Editing a minibinder against organic hydroperoxide reductase OsmC/OhrA

The target is the organic hydroperoxide reductase OsmC/OhrA.

Target sequence: MKHLFRAAVKWTLKQKQEDSTKRFYSKSHQIRIEGKPILDVSAAKAFKGDPELYNPEDLLLSSLVSCHMMSYLYVCSQNGIEVLEYSDEAEATLEVSPDGSGRFVLAHLNPKVKIANANQIELANALHTKANQLCFIANSCNFPVLHHGSCEVLTV

Starting binder sequence: SEEERLLHIISLYAGGIARDLRKMPRHVKRASKGSKDFVRKAYLERIKEFADIIASLIKQLKALN

Predicted starting complex, target first:
């Protein structure tokens, strides 16, 4: 079964100053998805974008983090594990080639999971492999998406 | 049972190794010339980690008898 997703972008050239001797093109733009808040996006700071806005690299990494978390929560539920907390400090490395093209080399997910039952820690750690298998975004990447999970019991 | 639990966990890690072995040549092929060894090493390190975990779990299985 196939599902269709849509997004729209529009960018317009605008002059920043009337009496400027130097032209500068803003890379900031808006991405619109029906029924959702507008995404304010620019290039990364390293590529002369606005550092206060998301960039395409942030969005791709964020999609990996989100998809893995939701896949993990699903597989834990299917295995009788109640996840009480989930956090992830993820990173990804992008390489720019001499011709100006670029691509991601790899991504690291670092999930930290808290559960109720200490007897389930080993299984909870192992289930990241199944979550990675189910993750739509990870399956769409042509670079390694690695996970380094930890799991502990939430103490009250 | 404890045996069934350990076998299930081993199966999950074995599945991860199998998936990495399938993906590694494709992702190495797609990587830039300067990144191919980096990508290959990243996959091999994860495969080794999972294999070590499986070896530890097998020791636990043997101890049940």
């Amino acid at each position: 079964m196939k599902h269709l997703f849509r997004a729209a972008v529009k960018w317009t050239l605008k002059q920043k100053q009337e009496d400027s001797t130097k032209r500068f093109y803003s890379k900031s733009h808006q991405i619109r998805i029906e029924g959702k808040p507008i995404l304010d996006v620019s290039a990364a700071k390293a590529f002369k974008g606005d550092p206060e806005l998301y960039n395409p690299e942030d969005l791709l990494l964020s999609s990996l983090v989100s998809c893995h978390m939701m896949s993990y929560l699903y597989v834990c539920s299917q295995n009788g594990i109640e996840v009480l907390e989930y956090s992830d400090e993820a990173e990804a490395t992008l390489e720019v080639s001499p011709d100006g093209s670029g691509r991601f080399v790899l991504a690291h997910l670092n999930p930290k999971v808290k559960i109720a039952n200490a007897n389930q820690i080993e299984l909870a750690n192992a289930l990241h492999t199944k979550a990675n298998q189910l993750c739509f975004i990870a399956n769409s990447c042509n670079f390694p998406v690695l996970h380094h999970g930890s799991c502990e019991v939430l103490t009250v | 049972s404890e045996e069934e639990r350990l076998l299930h966990i081993i199966s999950l890690y074995a599945g991860g190794i199998a998936r990495d072995l399938r993906k590694m040549p494709r992702h190495v092929k797609r990587a830039s010339k300067g990144s191919k060894d980096f990508v290959r090493k990243a996959y091999l390190e994860r495969i080794k980690e999972f294999a070590d975990i499986i070896a530890s779990l097998i020791k636990q299985l043997k101890a049940l008898n």

All structures and outcomes here are computed predictions, and none has been confirmed by experiment.

The first step puts histidine in place of Arg30, in the binder's first helix. Relative to the starting design, the edit strengthens the predicted interaction. Both residues pack against the target's Asn142 and make a backbone hydrogen bond to its Arg103, but arginine brings two positive charges together. The mostly neutral histidine probably relieves that repulsion, and here it adds packing and another hydrogen bond with Arg103. This variant becomes the parent, the best design so far, on which further edits are made.

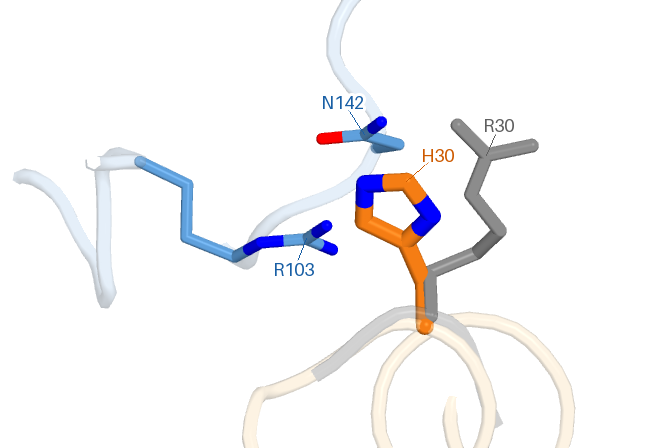
Histidine (orange) in place of Arg30 (gray), with the target's Arg103 and Asn142 (blue). Each close-up shows one of several predicted models, with close polar atoms joined by dashes; the discussion ignores those that don't recur across predictions.

With tryptophan in place of Tyr13, also in the first helix, predicted affinity holds steady. Both rings lie against the target's Ala126 and Thr129. Tryptophan also reaches Asn125, apparently to no advantage, so the parent keeps tyrosine.

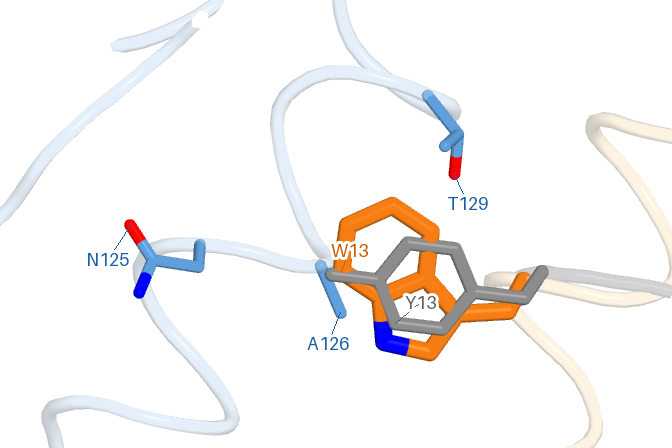
Tryptophan in place of Tyr13, with the target's Asn125, Ala126 and Thr129.

A variant with histidine in place of Arg5, near the binder's amino terminus, is expected to bind about as strongly as the parent. A salt bridge to the target's Glu122 gives way to packing against its Leu123, and the two may be of similar worth. Arg5 stays.

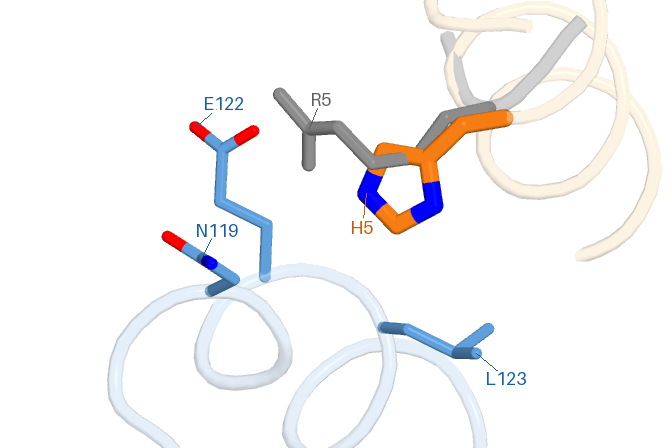
Histidine in place of Arg5, with the target's Asn119, Glu122 and Leu123.

The next step combines alanine in place of Ser32, in the binder's loop, with glutamate in place of Gln60, in its second helix. The modelled interaction is neither stronger nor weaker than the parent's. Alanine gives up a hydrogen bond to the target's Glu95, and glutamate brings a like charge near its Glu122. Both look unfavorable, so the contacts do not explain the tolerance. Neither edit is kept.

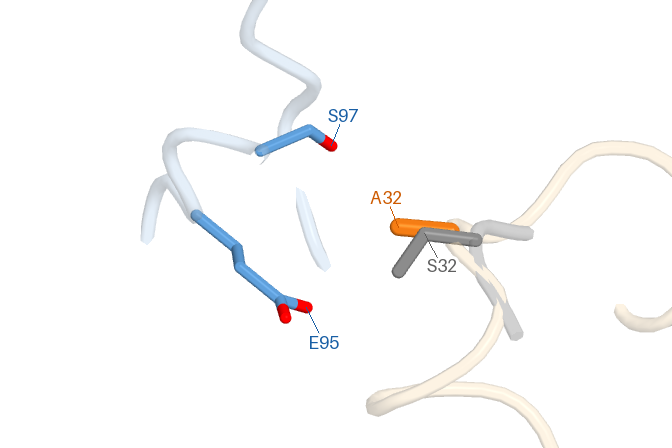
Alanine in place of Ser32, with the target's Glu95 and Ser97.

With phenylalanine in place of Asp20, in the first helix, predicted affinity rises. Aspartate has no consistent partner, and the ring only grazes the target's Leu146 and His147. The benefit may be indirect: the binder's Tyr43 now packs against Leu146, while its Arg46 hydrogen-bonds to the backbone of His147 and rests against the target's His148. Phe20 is carried forward.

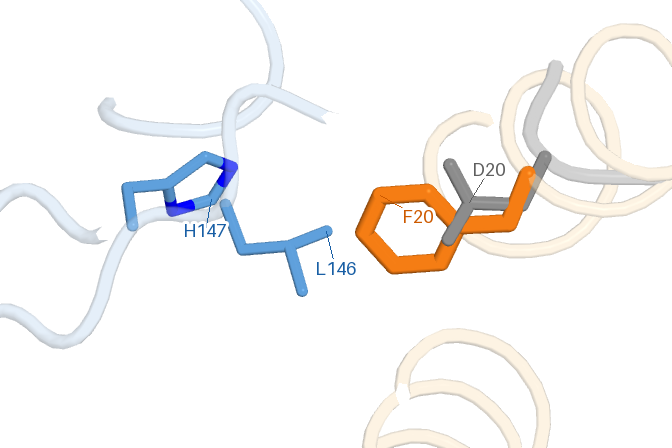
Phenylalanine in place of Asp20, with the target's Leu146 and His147.

A variant with lysine in place of Arg5 and histidine in place of Tyr43 is predicted to bind far less strongly than the parent. Lysine keeps the charge but loses the salt bridge to the target's Glu122. In the second helix, histidine still meets the target's Pro144 but no longer Leu146. Either loss could matter, and new contacts from the binder's Phe20 and Arg26 do not appear to compensate. Both edits are dropped.

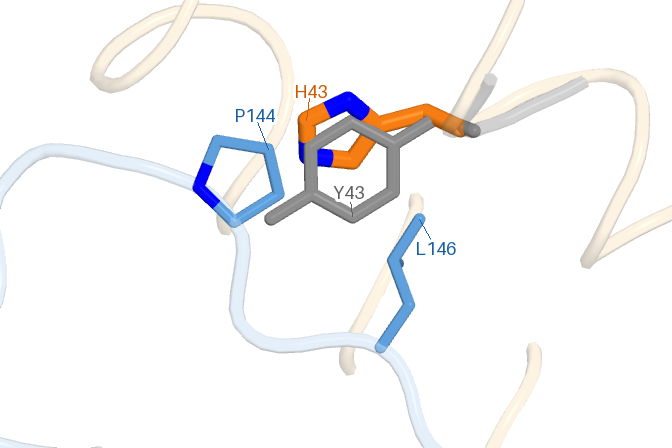
Histidine in place of Tyr43, with the target's Pro144 and Leu146.

Relative to the parent, leucine in place of His27 and glutamate in place of His30, both late in the first helix, make the computed interaction much weaker. Leucine preserves packing with the target's Asn142, Phe143 and Pro144. Glutamate gains a salt bridge to the target's Arg103 but stops packing against Asn142. These contacts do not readily explain so large a decline, and the parent keeps both histidines.

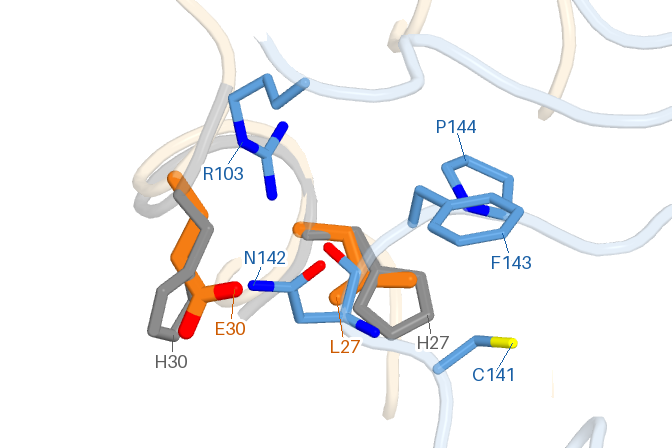
Leucine in place of His27 and glutamate in place of His30, with the target's Arg103 and Cys141 through Pro144.

With asparagine in place of Arg19 and glutamine in place of Arg46, one in each helix, predicted affinity rises sharply. Asparagine retains a hydrogen bond to the target's Asn132 and packing against Gln133, while the binder's Lys23 takes over hydrogen bonding to the target's Asn139. Glutamine retains contact with the target's Leu146 and the backbone of His147, though not His148. Shorter, neutral side chains may fit these sites more easily, but neither edit can be credited alone. Both enter the parent.

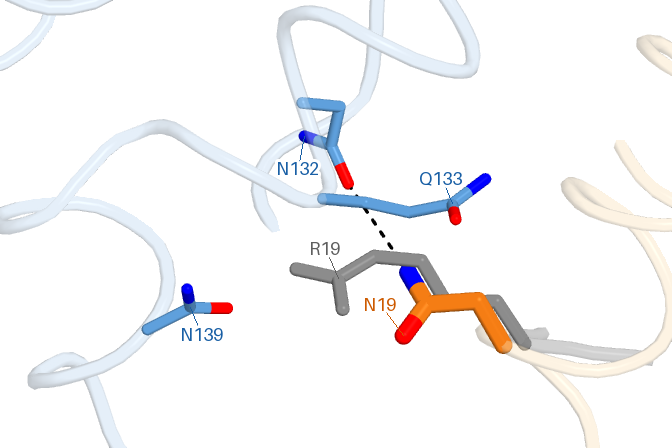
Asparagine in place of Arg19, with the target's Asn132, Gln133 and Asn139.

A variant with histidine in place of Tyr43, this time alone, is expected to bind less strongly than the parent. Again the smaller ring holds the target's Pro144 and loses Leu146, which suggests that tyrosine is useful because it spans both nonpolar residues. Tyr43 stays.

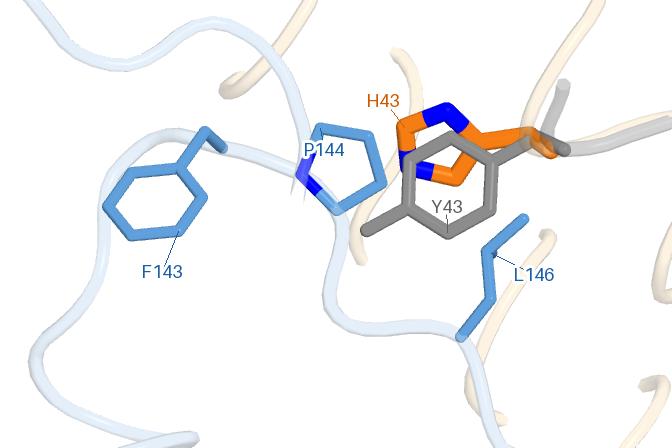
Histidine in place of Tyr43, with the target's Phe143, Pro144 and Leu146.

The next step puts leucine in place of His8, in the first helix, and tryptophan in place of Phe38, in the second. Together they strengthen the predicted interaction. Leucine settles against the target's Leu123, which histidine only brushes. Tryptophan keeps phenylalanine's contacts with the target's Val105 and Leu106 and extends to Thr93. Either edit may help by burying more nonpolar surface, and both are carried forward.

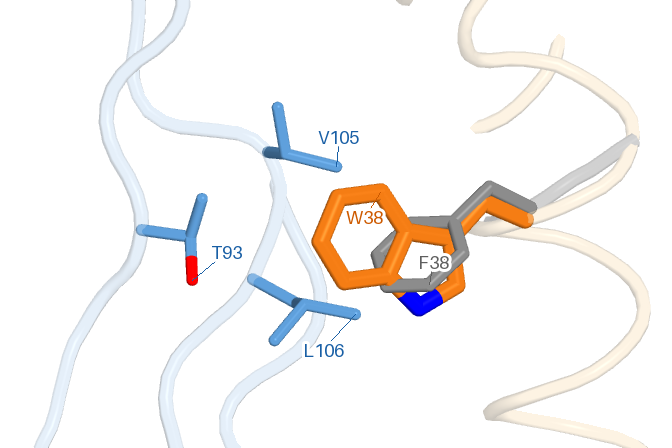
Tryptophan in place of Phe38, with the target's Thr93, Val105 and Leu106.

With arginine in place of Phe50, in the second helix, computed affinity falls steeply. Phenylalanine lies against the target's Thr129 and His147. Arginine exchanges this packing for hydrogen bonds to His147, and the binder's Asn19 loses its bond to the target's Asn132. The new polar contacts seem a poor substitute for the ring, and Phe50 is retained.

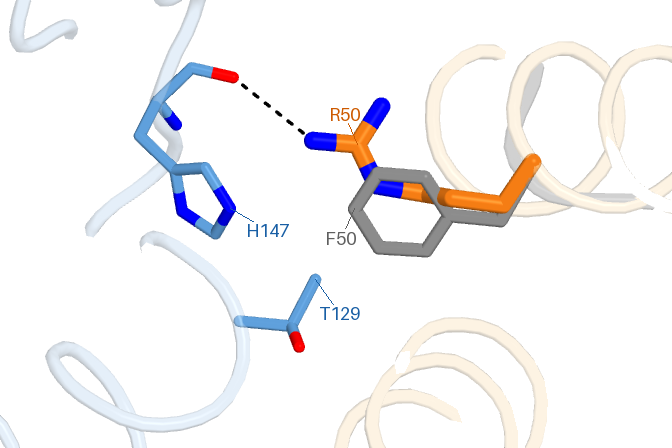
Arginine in place of Phe50, with the target's Thr129 and His147.

A variant with aspartate in place of Ala42, in the same helix, is predicted to bind far less strongly than the parent. Both residues make only glancing contact with the target's Leu106 and Leu146, and aspartate also brushes its His108. The likely cost is that of drawing a charge away from water beside two leucines. Ala42 stays.

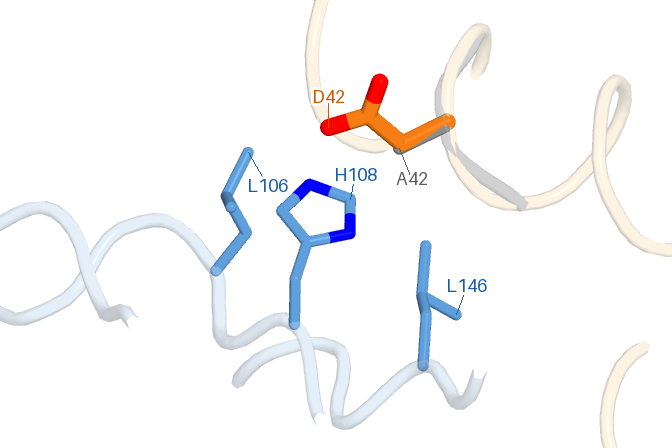
Aspartate in place of Ala42, with the target's Leu106, His108 and Leu146.

Relative to the parent, serine in place of Asn19 and methionine in place of Val39 weaken the modelled interaction. Serine still meets the target's Gln133 but lacks the hydrogen bond to Asn132. Methionine, in the second helix, adds the target's Val105 and Phe143 to valine's contact with Pro144, while the binder's His30 stops packing against the target's Asn142. The lost bond or the added bulk could be responsible, and neither edit is kept.

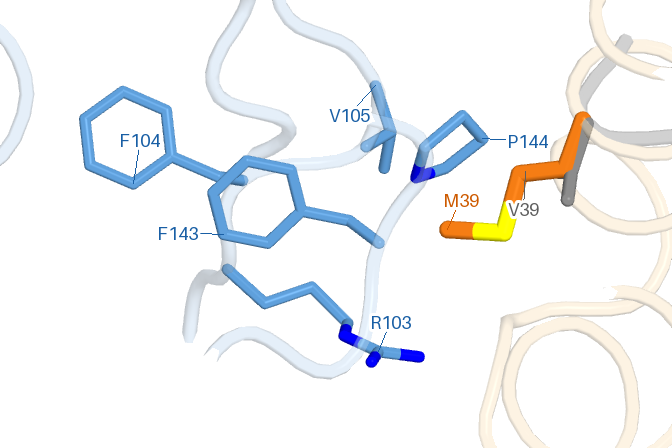
Methionine in place of Val39, with the target's Arg103, Phe104, Val105, Phe143 and Pro144.

With tyrosine in place of Phe50, predicted affinity falls. The ring still rests on the target's Thr129, but a hydrogen bond replaces the packing against His147. As with arginine, this site appears to prefer nonpolar contact to a polar partner, and the parent is unchanged.

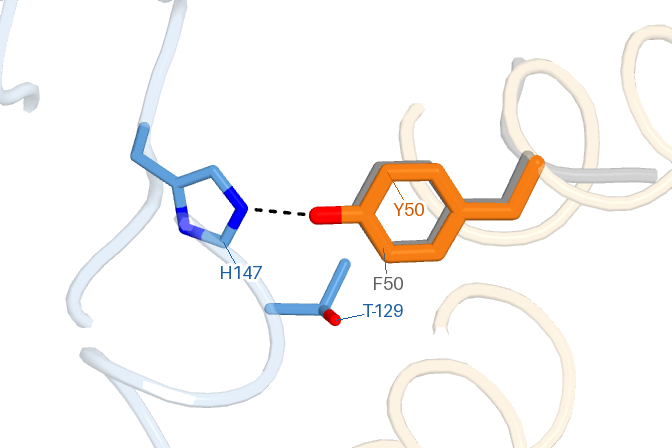
Tyrosine in place of Phe50, with the target's Thr129 and His147.

A variant with glutamine in place of Lys23, in the first helix, and phenylalanine in place of Trp38 is expected to bind much less strongly than the parent. Glutamine loses the hydrogen bond to the target's Asn139, and the smaller ring no longer reaches its Thr93. The binder's His27 also loses a hydrogen bond to the target's backbone at Cys141. The share of each edit is unknown, and both are discarded.

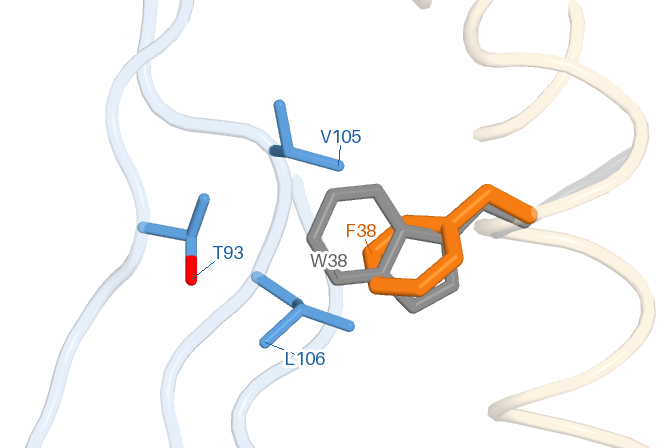
Phenylalanine in place of Trp38, with the target's Thr93, Val105 and Leu106.

The next step puts lysine in place of Tyr13 and serine in place of His30, making the predicted interaction far weaker. Lysine stays against the target's Ala126 but trades packing on Thr129 for a hydrogen bond, while serine preserves histidine's contacts. Elsewhere, the binder's Leu12, Asn19 and Tyr43 lose contacts with the target's Thr129, Asn132 and Leu146, respectively. The pair may shift how the binder sits, and neither edit is adopted.

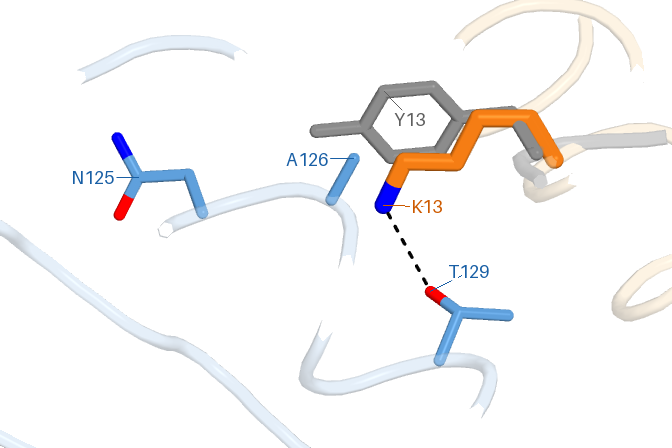
Lysine in place of Tyr13, with the target's Asn125, Ala126 and Thr129.

With asparagine in place of Ser32, computed affinity holds steady. Asparagine keeps the hydrogen bond to the target's Glu95, adds one to Ser97, and packs against Glu95 and Arg103. As the alanine variant also suggests, contacts from this loop position seem to count for little. Ser32 stays.

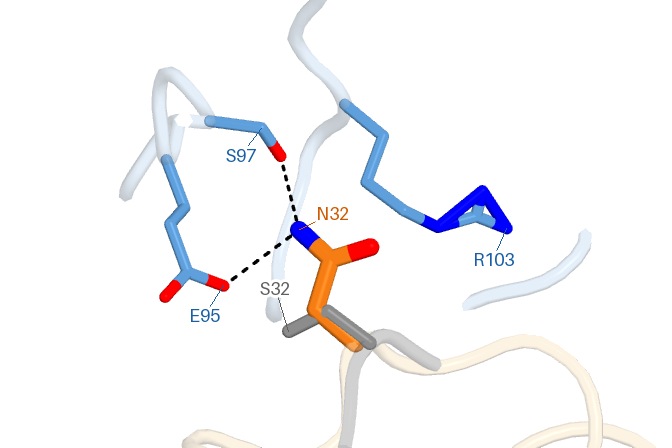
Asparagine in place of Ser32, with the target's Glu95, Ser97 and Arg103.

A variant with asparagine in place of Ile9, in the first helix, is predicted to bind less strongly than the parent. Isoleucine packs against the target's Glu122 and Leu123, whereas the polar amide only skims them and Ala126. The lost packing probably explains the decline, and Ile9 is retained.

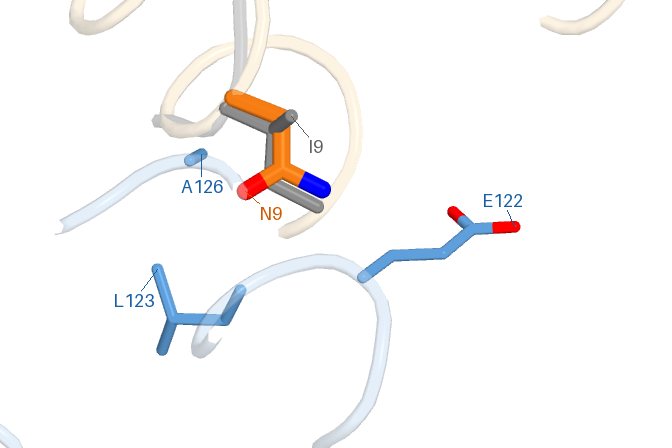
Asparagine in place of Ile9, with the target's Glu122, Leu123 and Ala126.

The best design overall carries the new residues Leu8, Asn19, Phe20, His30, Trp38 and Gln46. It is predicted to bind far more strongly than the starting design, and its interface is modelled with confidence.

Final binder sequence: SEEERLLLIISLYAGGIANFLRKMPRHVKHASKGSKDWVRKAYLEQIKEFADIIASLIKQLKALN

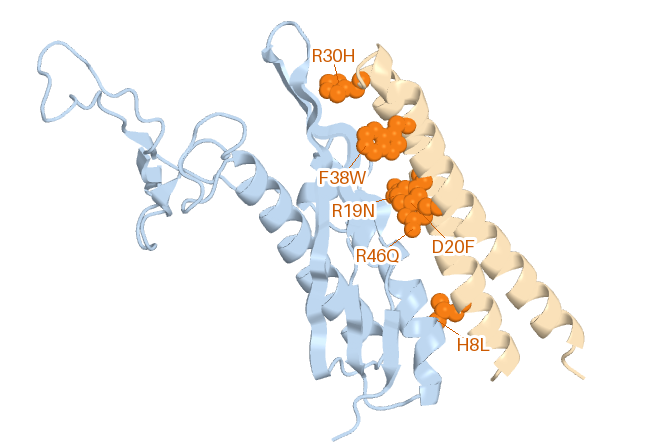
The final complex, with the target pale blue, the binder pale orange and side chains that differ from the start as orange spheres.

The predictions favor a binder that covers two patches with nonpolar and aromatic side chains. Its Leu8, Ile9, Leu12 and Tyr13 lie along the target helix from Glu122 to Thr129, with tryptophan also tolerated at position 13. Its Phe20, Trp38, Val39, Tyr43 and Phe50 cover the target surface around Val105, Leu106, Pro144, Leu146 and His147. Binder position 43 does better with a ring that reaches Leu146, and position 50 with a ring that has no polar group.

Around this packing, the predictions favor mostly neutral hydrogen-bonding residues. The binder's Asn19, His27, His30 and Gln46 pair with the target's Asn132, Cys141, Arg103 and His147, respectively, and its charged Lys23 pairs with Asn139, although only His30 is supported by a single edit. Binder position 32 is permissive. The choices to avoid are arginine facing the target's Arg103, aspartate at binder position 42, and polar replacements that sacrifice packing at positions 9, 43 and 50, even when they offer a new hydrogen bond.